Mutating a minibinder against ACP synthase

The target was ACP synthase from Cyanobacteriota.

Target sequence: MLHQQIKGLGLDIIPIHRIARIVDRYDGETLNLIFTAKEIERCQSAKDSHQYYAICFATKEAVSKALGTGLVDIDWNDIEAEITPQSLIIHLYNQASYQAKKRDIQNWSANWCNWNQHILVQVIAL

Starting minibinder sequence: DEIEEVVKKKDESQKEIPPETLEEIGKIVEEPTEEGLIKAAEILAELVKKNPYVNPMKVVLDIALEKGFSEEEIEKLAMSFLKAQVKYQQRKAQ

This is the structural model for those sequences.
Amino acid sequence: MLHQQIKGLGLDIIPIHRIARIVDRYDGETLNLIFTAKEIERCQSAKDSHQYYAICFATKEAVSKALGTGLVDIDWNDIEAEITPQSLIIHLYNQASYQAKKRDIQNWSANWCNWNQHILVQVIAL
Amino acid sequence: DEIEEVVKKKDESQKEIPPETLEEIGKIVEEPTEEGLIKAAEILAELVKKNPYVNPMKVVLDIALEKGFSEEEIEKLAMSFLKAQVKYQQRKAQ
Repeated sequence: MLHQQIKGLGLDIIPIHRIARIVDRYDGETLNLIFTAKEIERCQSAKDSHQYYAICFATKEAVSKALGTGLVDIDWNDIEAEITPQSLIIHLYNQASYQAKKRDIQNWSANWCNWNQHILVQVIAL
Repeated sequence: DEIEEVVKKKDESQKEIPPETLEEIGKIVEEPTEEGLIKAAEILAELVKKNPYVNPMKVVLDIALEKGFSEEEIEKLAMSFLKAQVKYQQRKAQ
């Protein structure tokens, strides 16, 4: 896996309660400015939806850092997290996909953990 | 659901780490150097082979929290440890 050239590293740590406030305050149309429809559907079906939303949110931050762009020039929902029992799968669209292509990023290694009422996400662009 | 069961196993596995291992990692975390963090990555990678539910980053950050690290210090340590994990894996692959 890591015999490939590393093109970027990103990490984000976020309090779950911060995300809980956002999710509880706003309707689905407004949440769709941040989260993809697939993310919302998957998170709403989860037993601990706030934790899963926090994972998705932290993934967008971590990926934007690994890309070196931040989220100023990339829409939040151009970066999609698919949470699996063992890992994270990252899907990029539009400008996020374009920026990854410019940096010759061909794959992502990503994972998450729950720590101290926070979500930590780490990503490696390969 | 499968994801919740994995989360529970990860939490349980963190409690099974030998105290002497936690003490060794703790010394490294207290005054982290690049080579120290690479050693910590090696130690924790070996634990993952025995129990794949151990999460090395969670171990490191739990220790930092116990030692009273500030939020800023924890974020810096997390990035430094991520880089050390990558460097350990690159050395192992050679």

All structures and binding changes described here were computed rather than measured, and reflect how a predictive model judged each variant's interface.

The first round changed D to E at position 62, in the binder's fourth helix, and was predicted to leave binding about the same. D62 had formed a hydrogen bond with the target's W115. Glutamate, which carries the same charge on a chain one carbon longer, rested against that tryptophan instead, and the binder's E2 picked up a contact with the target's P85. The starting design remained the parent, the sequence on which the next mutation was made.

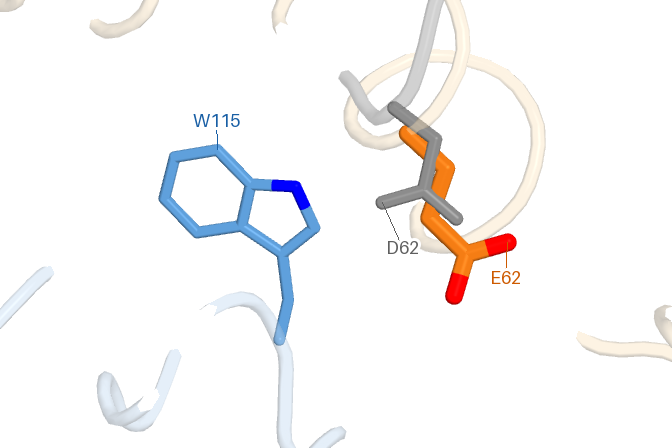
D to E at position 62 beside the target's W115, with the old side chain in gray, the new one in orange and target residues in blue. Dashes in these pictures mark polar contacts in a single prediction; the discussion ignores those that don't recur across predictions.

Round two changed A to E at position 78, in the fifth helix, and was predicted to impair binding severely. The alanine's methyl group had sat against L11, on a strand of the target. The variant could not be placed on the target with confidence, so there were no new contacts to compare. A likely explanation is that a longer, charged side chain is hard to fit against a leucine, which offers nothing to replace the water a carboxylate must shed. The mutation was dropped.

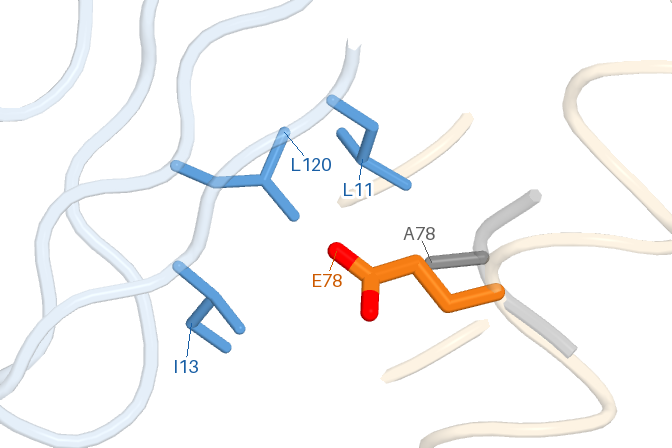
A to E at position 78, with the target's L11, I13 and L120.

In round three, L to V at position 65, in the fourth helix, was predicted to impair binding and was not kept. Valine still touched the target's W115 and N116, as leucine had. However, the binder's D62 lost its hydrogen bond to W115, while its N55 gained one to the backbone of the target's W112. The shorter valine, which is also less suited to a helix, may have covered this patch less well.

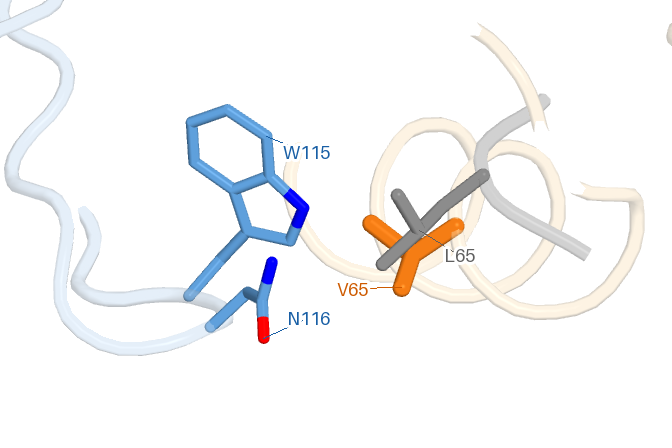
L to V at position 65, with the target's W115 and N116.

Round four changed K to R at position 83, in the fifth helix, with no appreciable effect on predicted binding. Both side chains only grazed the target's L9, so the exchange of one positive residue for another altered little at the interface. The parent kept its lysine.

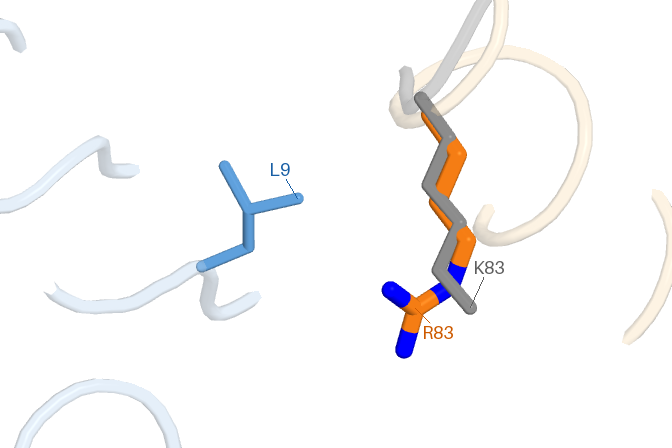
K to R at position 83, near the target's L9.

Round five tried D to N at position 62, and predicted binding stayed level. The neutral amide preserved the hydrogen bond to the target's W115, while the binder's V86 shifted from the target's I124 to L9. Together with round one, this suggested that position 62 depended on neither the negative charge nor that particular hydrogen bond. The parent was unchanged.

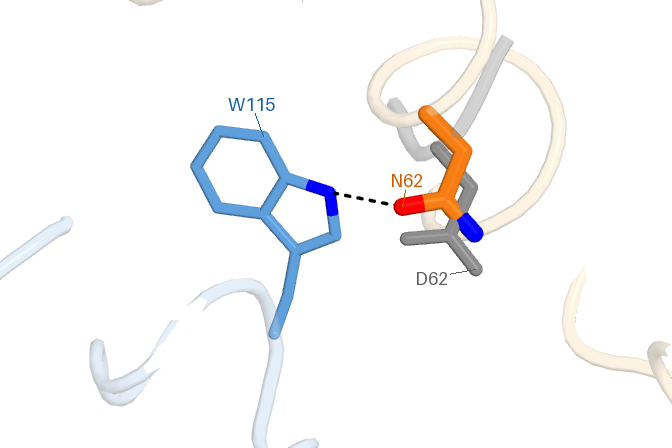
D to N at position 62, beside the target's W115.

The sixth round, V to S at position 7 in the first helix, was predicted to make little difference to binding. Valine had leaned on the target's W112, whereas the small, polar serine found no lasting partner. Elsewhere, the binder's E2 met the target's P85, and its V86 again moved from I124 to L9 on the target. The valine's contact appeared dispensable, but serine offered no advantage and was not adopted.

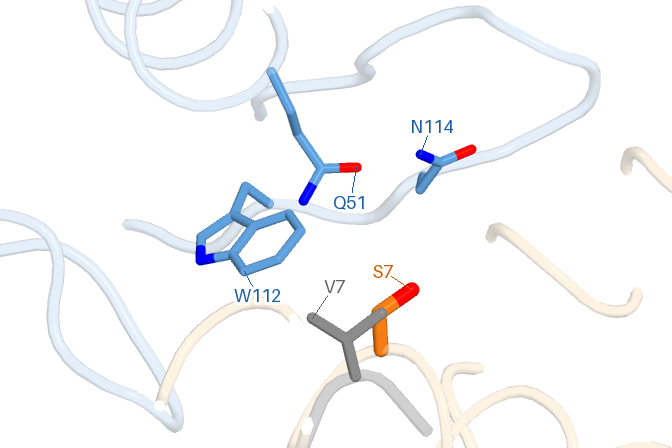
V to S at position 7, with the target's Q51, W112 and N114.

In round seven, D to T at position 1 left predicted binding much as it was. At this free end of the binder, aspartate had brushed the target's K47, and threonine made a similarly faint contact with the target's Y52. The binder's V86 also lost touch with the target's I124. Aspartate stayed in the parent.

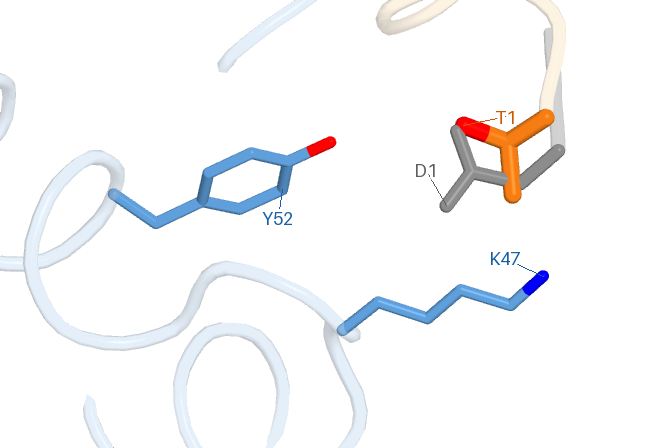
D to T at position 1, with the target's K47 and Y52.

Round eight changed Q to S at position 89, late in the fifth helix, and was predicted neither to improve nor to impair binding. Serine lay against the target's L2 as glutamine had, suggesting that this contact did not need a long side chain. The binder's E2 gained contact with the target's P85, and its V86 parted from the target's I124. The mutation was set aside.

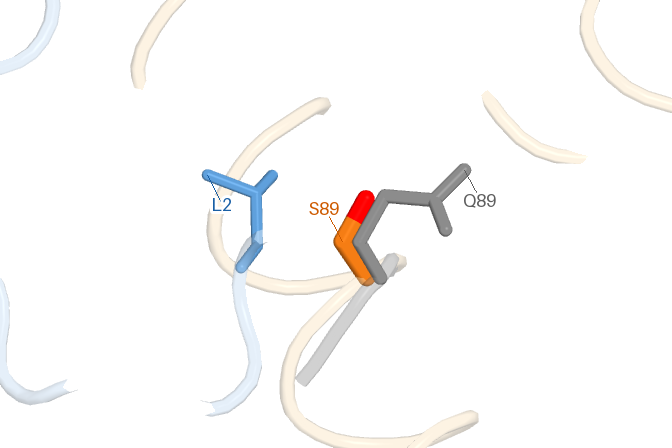
Q to S at position 89, beside the target's L2.

For round nine, I to M at position 74 in the fifth helix, the prediction was impaired binding. Both residues touched the target's W115, and the shifts elsewhere matched those of the harmless mutation in round eight, so the contacts did not explain the loss. Possibly the branched isoleucine gave the ring firmer support than a flexible methionine could. Isoleucine was retained.

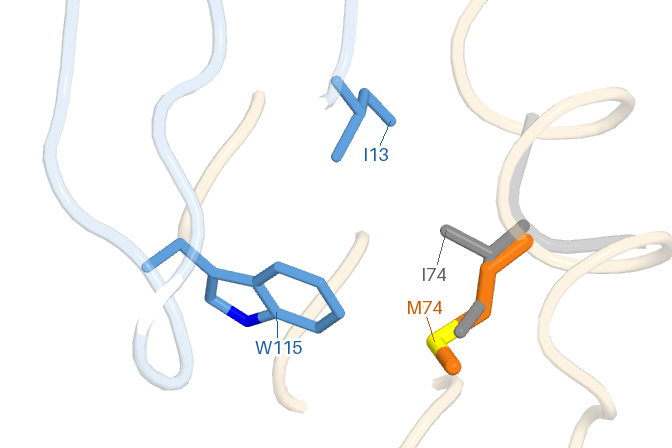
I to M at position 74, with the target's I13 and W115.

Round ten changed L to F at position 82, in the fifth helix, and was predicted to improve binding greatly. Leucine had contacted the target's L11 and Q122. Phenylalanine held on to these and also reached L9 and I124, while the binder's V86 moved from the target's I124 to L9. That movement had brought no benefit in earlier rounds, so the gain probably came from the ring itself, whose broad face could cover more of the largely nonpolar surface of the target's strands. This variant became the parent.

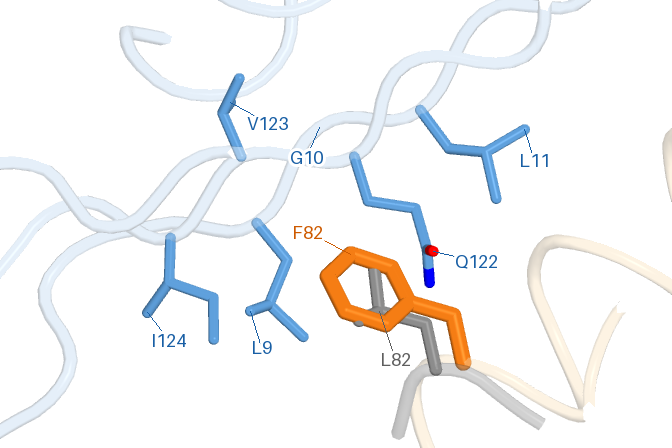
L to F at position 82, with target residues including L9, L11, Q122 and I124.

In round eleven, K to Q at position 10, in the first helix, was predicted to improve binding. Lysine had made no consistent contact with the target. Glutamine lightly touched the target's C113, and the binder's D1 gained a hydrogen bond to the target's Y52. Removing the positive charge may have let the first helix settle more favorably, although so faint a local contact left the cause uncertain. The mutation was carried forward, giving a parent with both F82 and Q10.

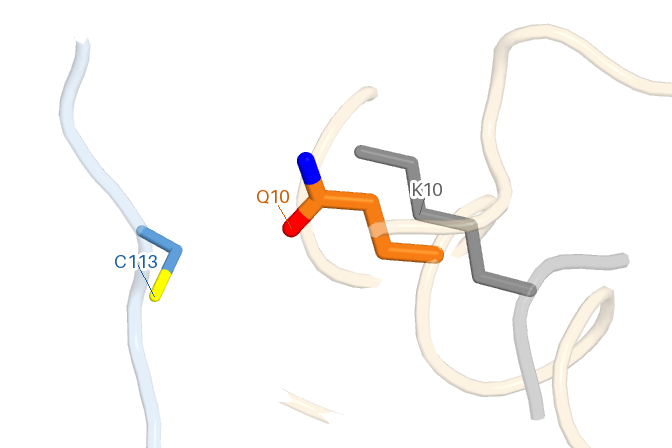
K to Q at position 10, near the target's C113.

Round twelve changed V to F at position 86, a helical turn beyond the binder's F82, and was predicted to impair binding. Valine had rested on the target's strand residue L9, but phenylalanine contacted the target's loop residue I6 instead. With F82 already lying against L9, there may have been too little room there for another ring. The parent kept valine.

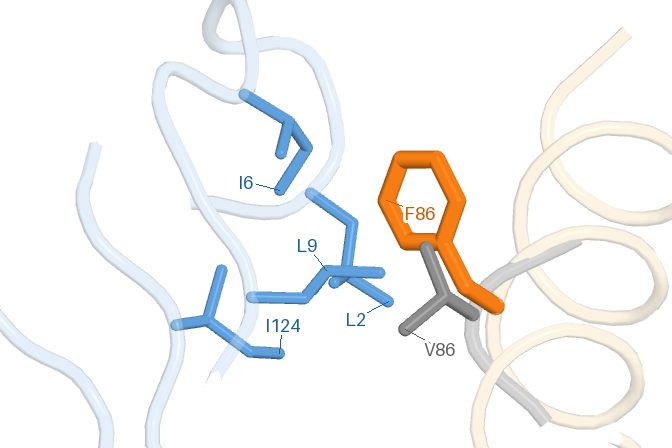
V to F at position 86, with the target's L2, I6, L9 and I124.

The thirteenth round tried A to L at position 78, and a large impairment of binding was predicted. Leucine kept alanine's contact with the target's L11 and extended to I13, but the binder's L65 came away from the target's N116, and its I74 from the target's W115. The extra bulk seemed to prop the surfaces apart. Since both a charged and a hydrophobic replacement had fared badly, size was the likeliest constraint, and alanine stayed.

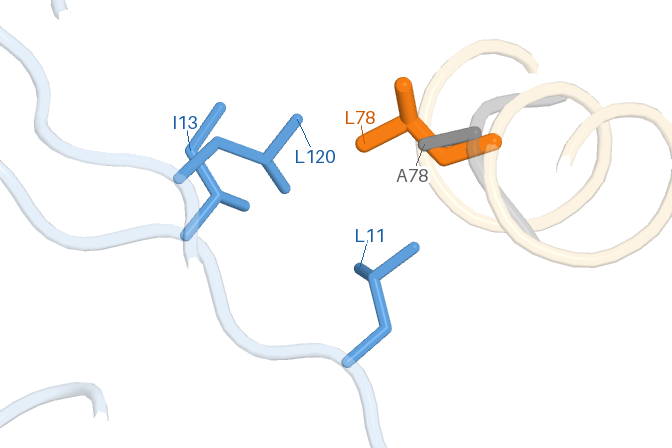
A to L at position 78, with the target's L11, I13 and L120.

In round fourteen, K to H at position 58, in the fourth helix, produced no clear change in predicted binding. Like lysine, histidine formed a hydrogen bond to the backbone of the target's N114 and lay against W115. Quite different side chains could apparently fill the same role, and the parent was left as it was.

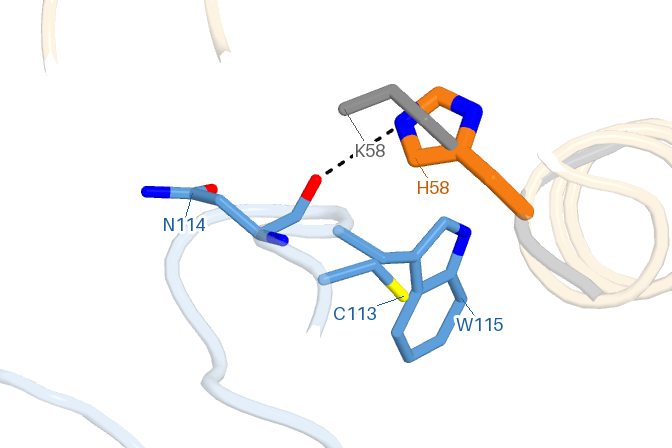
K to H at position 58, with the target's C113, N114 and W115.

Round fifteen changed L to W at position 61, in the fourth helix, and was predicted to impair binding sharply. Leucine had sat against the target's W115. Tryptophan touched that residue as well as the target's I13, H118 and L120, so lost contacts could not account for the result. The large, rigid indole may have fitted poorly between the proteins despite having more neighbors. It was discarded.

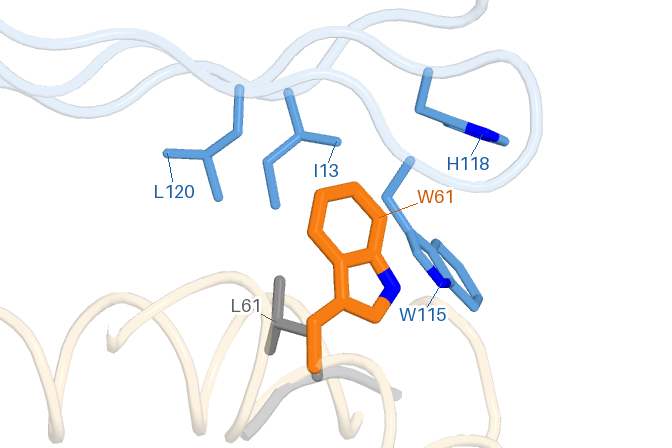
L to W at position 61, with the target's I13, W115, H118 and L120.

Round sixteen changed L to V at position 61, and binding was predicted to be about the same. Valine maintained the contact with the target's W115, and the binder's E75 came to rest against the target's I13. This position therefore seemed to tolerate a smaller hydrophobic residue much better than a bulkier one. The parent retained leucine.

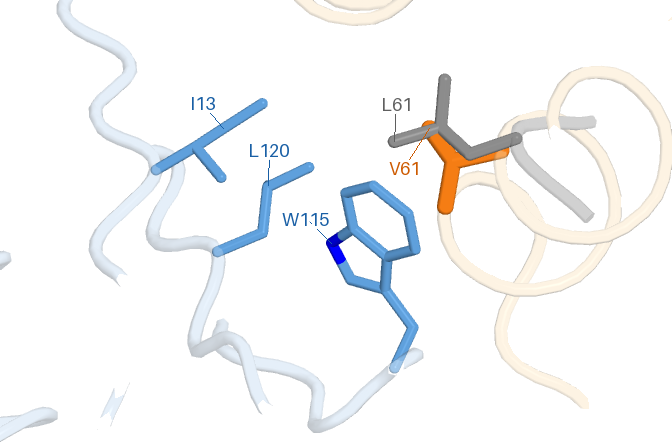
L to V at position 61, with the target's I13, W115 and L120.

The best design overall was the parent established in round eleven, carrying L to F at position 82 and K to Q at position 10. It was predicted to bind far better than the starting design, and its interface was modelled with confidence.

Final minibinder sequence: DEIEEVVKKQDESQKEIPPETLEEIGKIVEEPTEEGLIKAAEILAELVKKNPYVNPMKVVLDIALEKGFSEEEIEKLAMSFFKAQVKYQQRKAQ

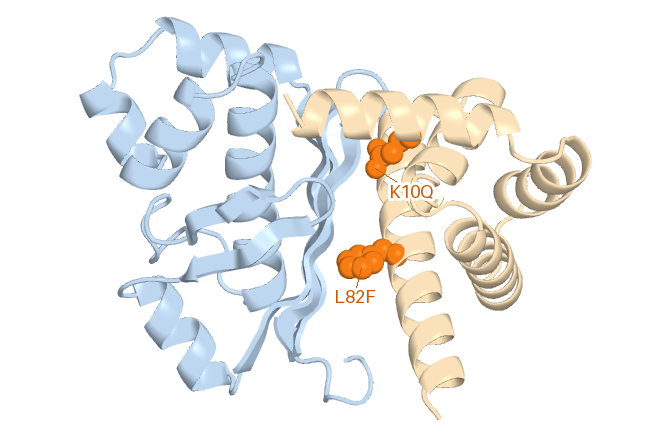
The whole final complex, with the target in pale blue, the binder in pale orange and the side chains that differ from the start as orange spheres.

Above all, the predictions favored a broad hydrophobic side chain, phenylalanine, at binder position 82, spread across the target's L9, L11, Q122 and I124. On either side of it they favored smaller residues, with alanine at position 78 and valine at position 86. Around the target's W115 they favored aliphatic side chains on the binder: leucine or valine at 61, leucine over valine at 65, and isoleucine over methionine at 74. The nearby polar positions were more forgiving, accepting lysine or histidine at 58 and aspartate, glutamate or asparagine at 62. In the binder's first helix, which lay along the target's Y52, P85 and W112, glutamine was preferred to lysine at position 10.

The mutations tried at binder positions 1, 7, 83 and 89 mattered little. The predictions weighed most heavily against enlarging position 78 or placing tryptophan at 61, and also against phenylalanine at 86. Added bulk improved predicted binding only at position 82, where it widened an existing hydrophobic contact and the target appeared to have room for it.